# Substitutions in a nanobody designed against a DUF5678 domain-containing protein

The target is a bacterial DUF5678 domain-containing protein.

Target sequence: MKLEEAKKLYPNEWIAFRIDEDGDNPEGEVLLHDKDRREFGKRLAESHIVDVYVFYSGSIPEGYAIMF

Starting nanobody, numbered sequentially along the chain: QVQLQESGGGLVQAGGSLRLSCTTSGRTDGIYEVSWFRQAPGEEREFVGAINLVNGYTDYADSVKGRFTISRDNAKNTFYLQMNSLKTEDTAVYYCAALRLFSSDIDLWRLYWGQGTQVTVSS

The two are predicted to dock like this:
């Protein structure tokens, strides 16, 4: 699925995404998603997934950084 | 590409201290967060602590709060995990991880993992 499709499918969630094709709206696969930032980090670490991209599908607060 | 290498692991007696290092190399500009995880035999990898490189904020797992401290040495691109008052349950392989901005246009980050370093706490 496209990255923008993943954002619509899982609104206001943290998403771990594998990119298959580069671009402004890259094609790939959702590997994990979770509304809770701390739980998302735990599940991502437990999965042993390498070469993963991470994003939030909603509005990110100003000055926000990803924290596990 | 970012490369991470942990070092400083070893054997230590309970109640002792150990400092782990995570040396970053490659494209280290744009790293937003550095974190530490650990995995004991037969267990899942668990969060230990993290430092936010934008604001300097740190966070720790409840099991290590007050005993473990994360710090940074800007001159060496090195991050430290100071482990005090070690317990046998702290025995694990310790990993560092870095979250680097990949694309600001779509707010996309990439996660990189180190190779791990063994910490063994004997009673």
């Amino acid at each position: 699925m496209k990255l923008e499709e993943a954002k619509k499918l899982y609104p206001n969630e943290w998403i771990a995404f594998r990119i298959d094709e580069d671009g402004d709206n890259p094609e790939g696969e959702v590997l994990l998603h979770d509304k809770d930032r701390r739980e998302f980090g735990k599940r991502l670490a437990e999965s042993h997934i390498v070469d993963v991209y991470v994003f939030y599908s909603g509005s990110i607060p100003e000055g926000y950084a990803i924290m596990f | 590409q970012v490369q991470l290498q942990e070092s400083g692991g070893g054997l230590v007696q309970a109640g002792g201290s150990l400092r782990l290092s995570c040396t970053t190399s490659g494209r280290t500009d744009g790293i937003y967060e550095v974190s530490w995880f650990r995995q004991a035999p037969g267990e899942e990898r668990e969060f230990v602590g993290a430092i936010n490189l934008v604001n300097g904020y740190t966070d720790y797992a409840d099991s290590v709060k007050g005993r473990f401290t994360i710090s940074r040495d800007n001159a060496k691109n090195t991050f430290y995990l100071q482990m005090n008052s070690l317990k046998t349950e702290d025995t694990a392989v310790y990993y560092c991880a870095a979250l680097r901005l990949f694309s600001s246009d779509i707010d996309l980050w990439r996660l990189y993992w180190g190779q791990g370093t063994q910490v063994t706490v004997s009673s």

All structures are computer models, and every effect on binding is predicted from them, not measured.

## E33R+D59L

In the starting nanobody, E33 of CDR1 hydrogen-bonds to the backbone of target M67 and F68, while D59 of CDR2 forms a salt bridge with target R38. Replacing both gives a candidate that scores below the start, which remains the template. No reliable pose emerges. Removing two acids and adding a positive charge near target arginines may be unfavorable, but the two effects cannot be separated.

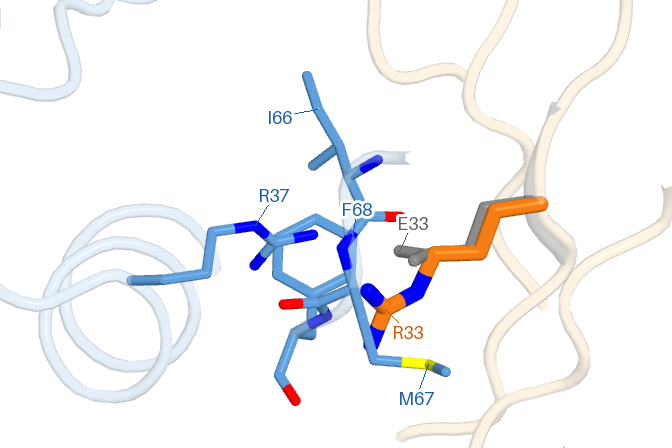
E33R overlaid on the earlier pose, with the old side chain gray, the new one orange and target R37, I66, M67 and F68 blue. Only one of the repeated predictions is pictured each time, with dashes for its possible hydrogen bonds; the text follows the consensus of the predictions, so the two can differ.

## R110K

R110 in CDR3 pairs with target D51 and both hydrogen-bonds to and lies against target Y53. With lysine, predicted binding is stronger, and this candidate becomes the template. K110 keeps the salt bridge and the Y53 packing, and adds packing against D51. Its slimmer tip may fit well enough to outweigh the lost hydrogen bond.

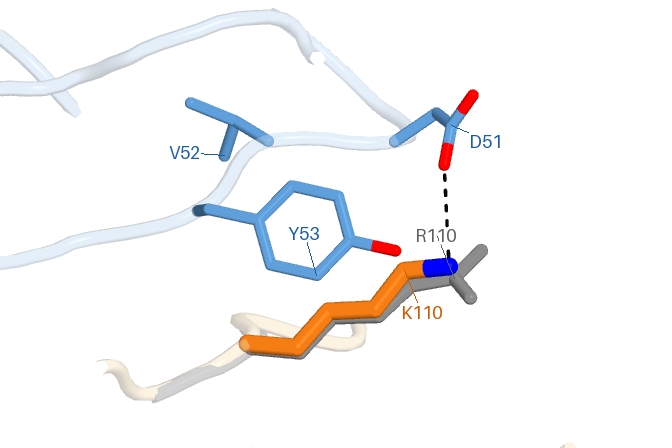
R110K beside target D51, V52 and Y53.

## Y32N

Y32 in CDR1 has no consistent contact with the target. The asparagine candidate scores level with the template and is not kept. N32 is equally unengaged, suggesting that the ring contributes little here, although framework F47 now meets target R38.

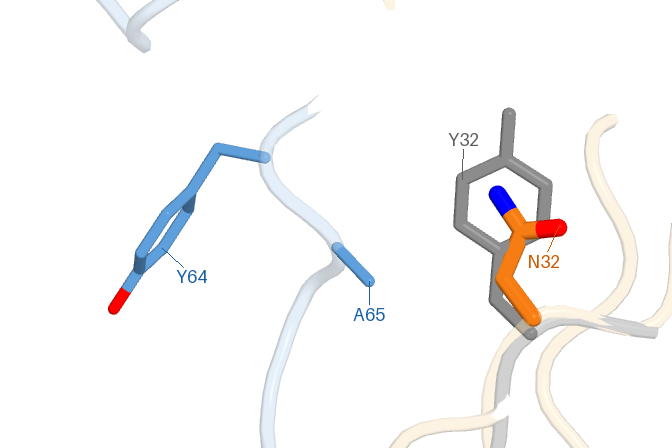
Y32N near target Y64 and A65.

## F102S

F102 in CDR3 rests against target Y53. The calculation is essentially indifferent to serine, so the template stands. S102 still touches Y53, which implies that this contact does not require an aromatic partner.

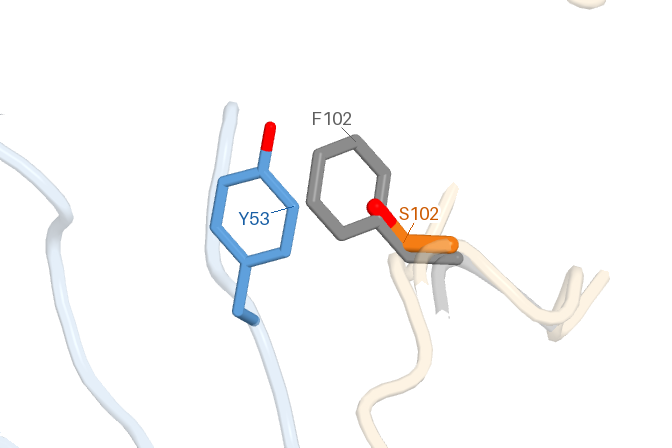
F102S beside target Y53.

## Y32N+E33S

Y32N returns with a substitution at its CDR1 neighbor. In the template, Y32 is unengaged, whereas E33 pairs with target R37, touches M67 and hydrogen-bonds to the backbone of M67 and F68. The pair is favored by the calculation, and both are carried forward.

S33 hydrogen-bonds to the backbone of target I66 and still touches M67, while N32 reaches target A65. In CDR2, N52 gains a hydrogen bond to the A65 backbone and Y57 meets M67, though framework R45 loses its packing against target H48. Since Y32N alone is neutral, the smaller residue at 33 probably lets the loops settle against the target, perhaps with help from N32.

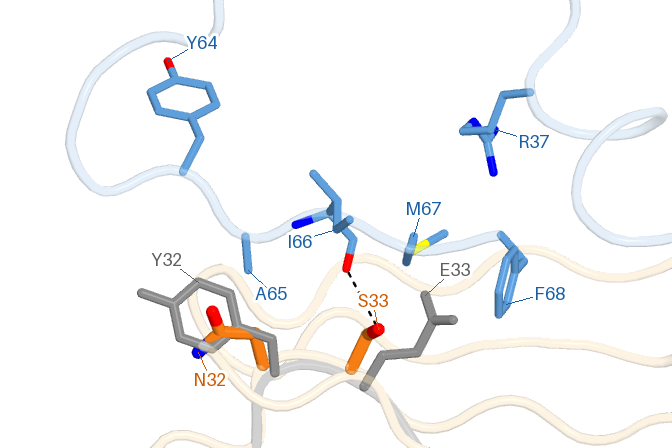
Y32N+E33S with target R37 and Y64 through F68.

## F102M

Methionine now replaces binder F102, the ring that lies against target Y53. This candidate scores above the template and succeeds it. M102 touches the same tyrosine, and binder L99 loses contact with target V54, so the contacts do not explain the gain. A flexible nonpolar chain may follow the tyrosine surface better than either a rigid ring or a short serine.

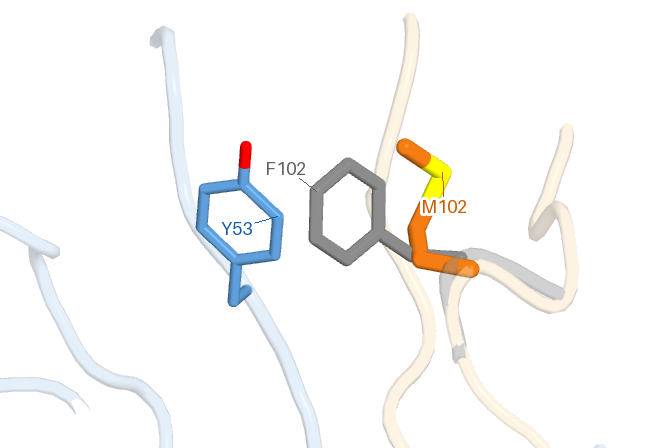
F102M next to target Y53.

## N52W

N52 in CDR2 hydrogen-bonds to the backbone of target A65. Predicted binding is far weaker with tryptophan, and asparagine stays. The candidate cannot be placed on the target with confidence, but the bulky indole plausibly lacks room where a small amide fits.

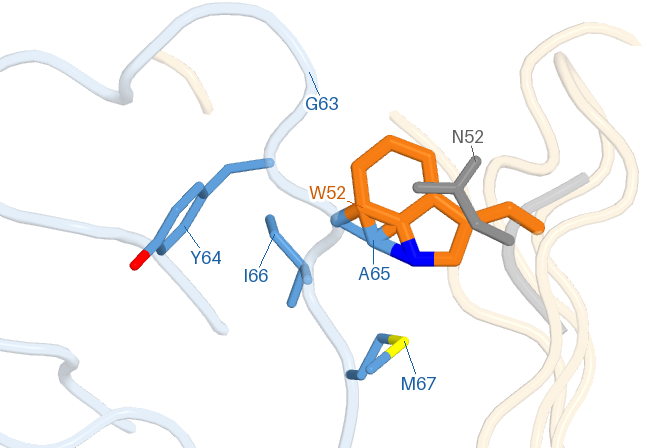
N52W with target G63 through M67.

## L99M

L99 in CDR3 sits against the hydrophobic target residues I66 and F68. Methionine is disfavored by the calculation and is not adopted. M99 retains both partners and also reaches target V54, but binder N52 loses its hydrogen bond to target A65. The longer chain may gain its extra contact at the cost of shifting the neighboring loop.

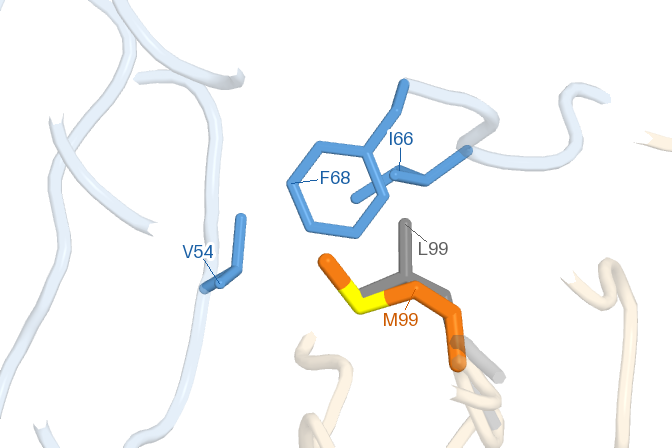
L99M among target V54, I66 and F68.

## N32G

Binder N32 lies against target A65. Removing its side chain leaves predicted binding about the same, and the template is retained. G32 only grazes A65, while binder W109 trades contact with target I60 for A65. The side chain at 32 thus appears to contribute little.

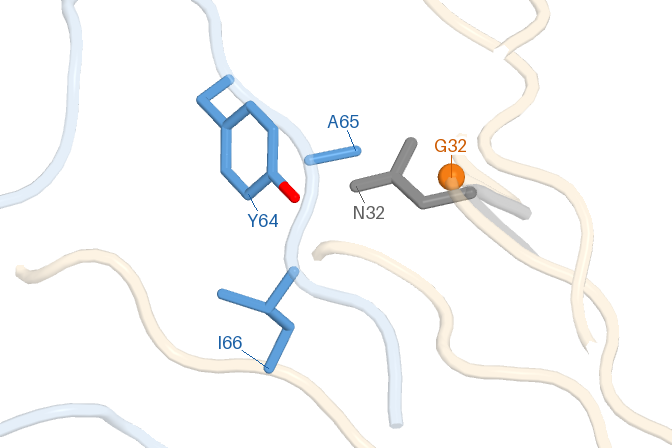
N32G near target Y64, A65 and I66.

## S35I

S35, at the end of CDR1, makes only glancing contact with target F68. The isoleucine candidate scores far below the template and is set aside. I35 does pack against F68, but framework F37 no longer does. Binder S33 also loses its packing with target M67, and N52 its hydrogen bond to target A65. The branched side chain probably crowds the target's C-terminal segment out of position.

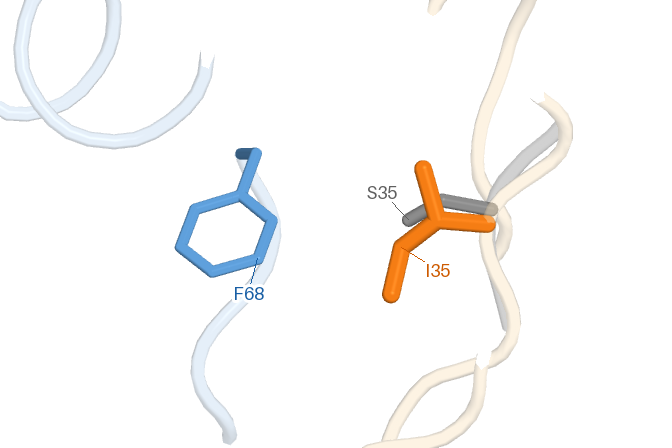
S35I beside target F68.

## N52L

Leucine is close in size to binder N52, but its side chain cannot hydrogen-bond to the backbone of target A65. Predicted binding weakens, so N52 is kept. L52 rests against target A65 and M67, while binder V54 loses contact with A65. Together with N52W, this suggests a preference for a compact polar group over hydrophobic bulk.

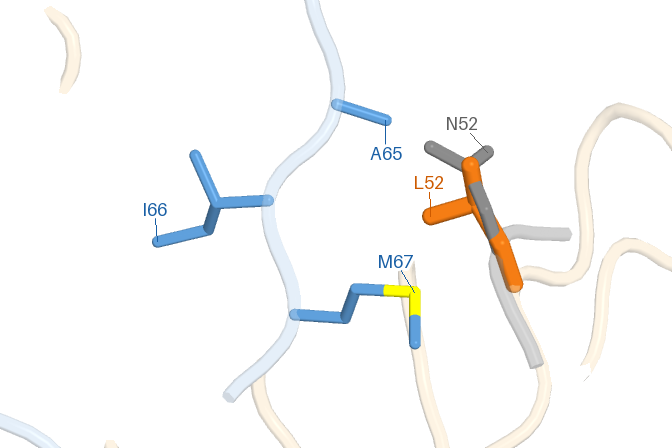
N52L with target A65, I66 and M67.

## N32K+D107R

Binder N32 touches target A65, and D107 in CDR3 skims target V54, F55 and I60. Making both positions basic is disfavored by the calculation, and neither substitution is kept. K32 has no stable contact, while R107 leans on target I60. Long cationic chains may suit these nonpolar surfaces poorly, though either substitution could be responsible.

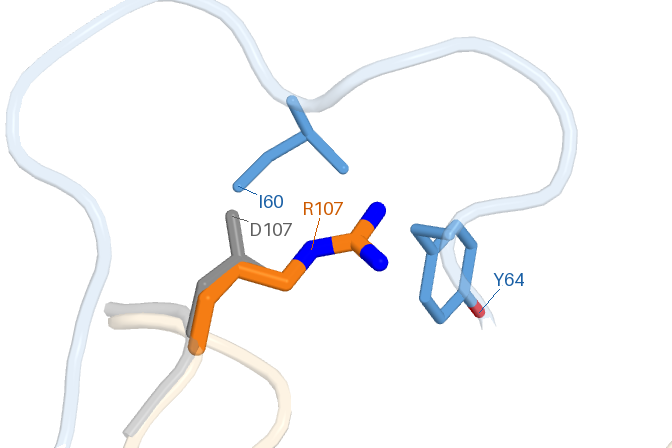
D107R near target I60 and Y64.

## W109L

W109 in CDR3 spans target I60, Y64 and I66, and its backbone hydrogen-bonds to that of target V54. Leucine scores below the template, which keeps tryptophan. L109 preserves the backbone bond and the I66 contact but no longer reaches I60 or Y64. Other contacts shift too, with binder N52 moving its hydrogen bond from target A65 to I66. The broad indole seems better able to cover this patch.

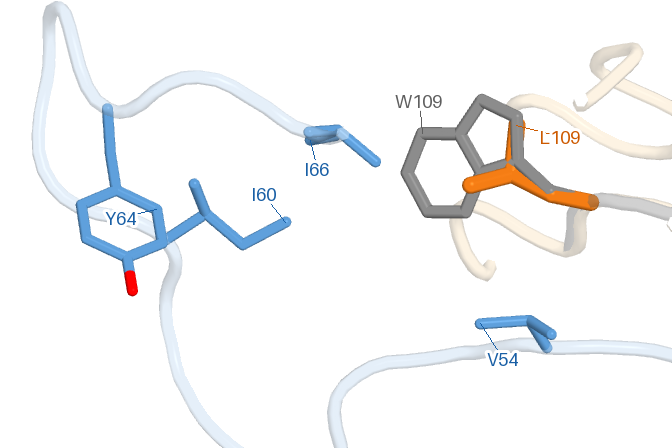
W109L among target V54, I60, Y64 and I66.

## L53S

L53 in CDR2 makes no persistent contact with the target. Serine gives stronger predicted binding and enters the template. S53 is also out of contact, yet binder N32 gains packing against target I66, and W109 against target F55. Any benefit is presumably indirect, perhaps through loop conformation or the removal of an exposed hydrophobic group.

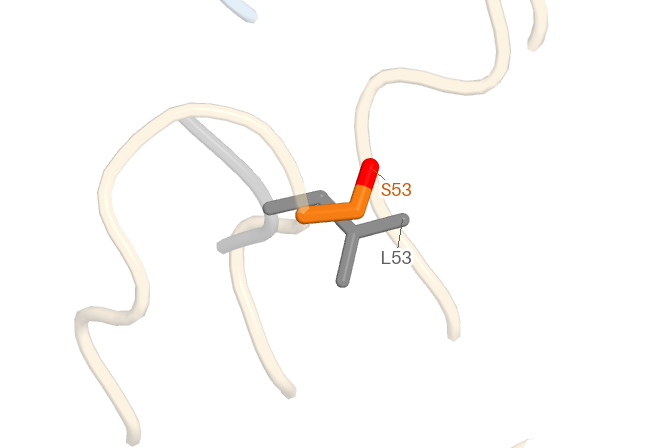
L53S, with no target residue close enough to be drawn.

## A50Y+D59V

In CDR2, A50 touches target M67 and D59 forms the salt bridge with target R38. The double substitution is strongly disfavored by the calculation and is dropped. Its pose is too uncertain to interpret. Tyrosine may crowd M67, and valine cannot pair with R38, but neither change is tested alone.

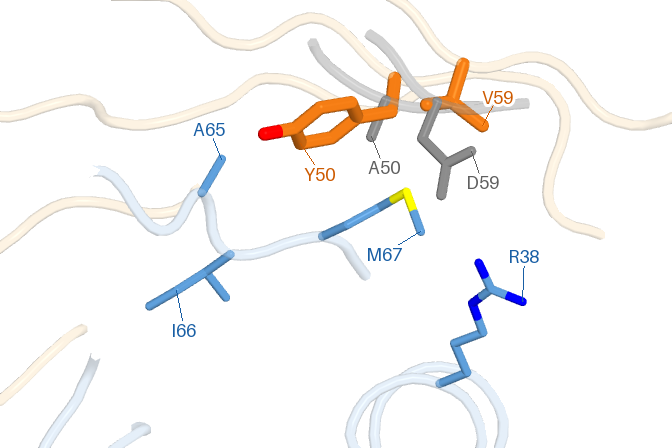
A50Y+D59V with target R38, A65, I66 and M67.

## K110Q

Binder K110 pairs with target D51 and lies along target Y53. With neutral glutamine, predicted binding is weaker, so lysine remains. Q110 keeps the Y53 contact but forfeits the salt bridge, and binder I106 loses contact with target P26. Positive charge probably matters here, with lysine presenting it better than arginine.

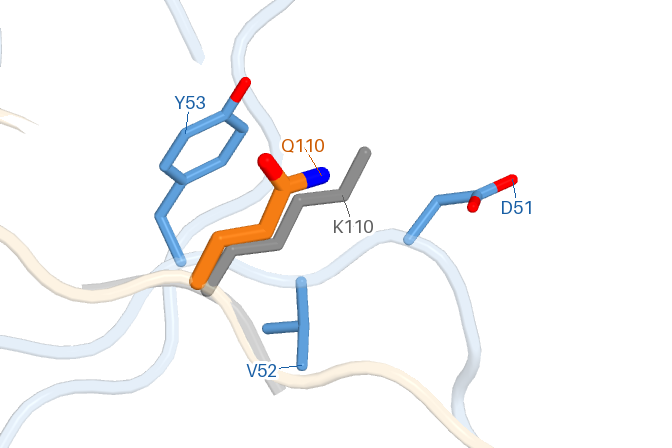
K110Q beside target D51, V52 and Y53.

## Y32N+E33S+L53S+F102M+R110K

The best design overall is the template left by L53S. It carries these five substitutions, scores far above the starting nanobody and has a confidently modelled interface.

Final sequence: QVQLQESGGGLVQAGGSLRLSCTTSGRTDGINSVSWFRQAPGEEREFVGAINSVNGYTDYADSVKGRFTISRDNAKNTFYLQMNSLKTEDTAVYYCAALRLMSSDIDLWKLYWGQGTQVTVSS

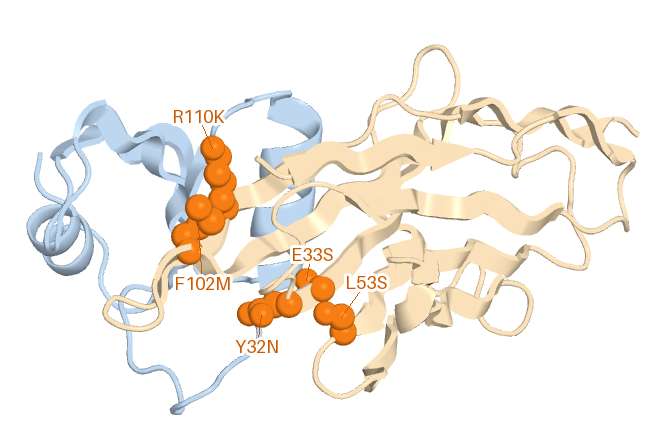
The whole final complex, with the target pale blue, the binder pale orange and the side chains that differ from the start as orange spheres.

## What this target wants from a binder

The predictions favor a largely hydrophobic CDR3 anchored by backbone hydrogen bonds from binder W109 and L111 to target V54 and V52. Tryptophan is preferred to leucine at 109, where it covers target F55, I60, Y64 and I66. Leucine is preferred to methionine at 99, against target I66 and F68, and methionine is the best residue tried at 102, beside target Y53.

Salt bridges accompany this packing. Lysine is the favored partner for target D51 at binder position 110. Binder D59 pairs with target R38 and appears worth keeping, although it is only ever replaced alongside another residue.

Around the target's C-terminal segment, A65 to F68, the calculation favors compact binder residues: serine at 33 and 35, asparagine at 52 and possibly alanine at 50. The N52 hydrogen bond seen in earlier templates is not evident in the final model, so the basis of that preference is tentative. Position 32 is fairly tolerant, and serine is preferred to leucine at 53 despite making no contact. The substitutions to avoid are those that add bulk around this segment, shrink W109 or neutralize K110. A new hydrophobic contact can come with weaker predicted binding when existing interactions are lost around it.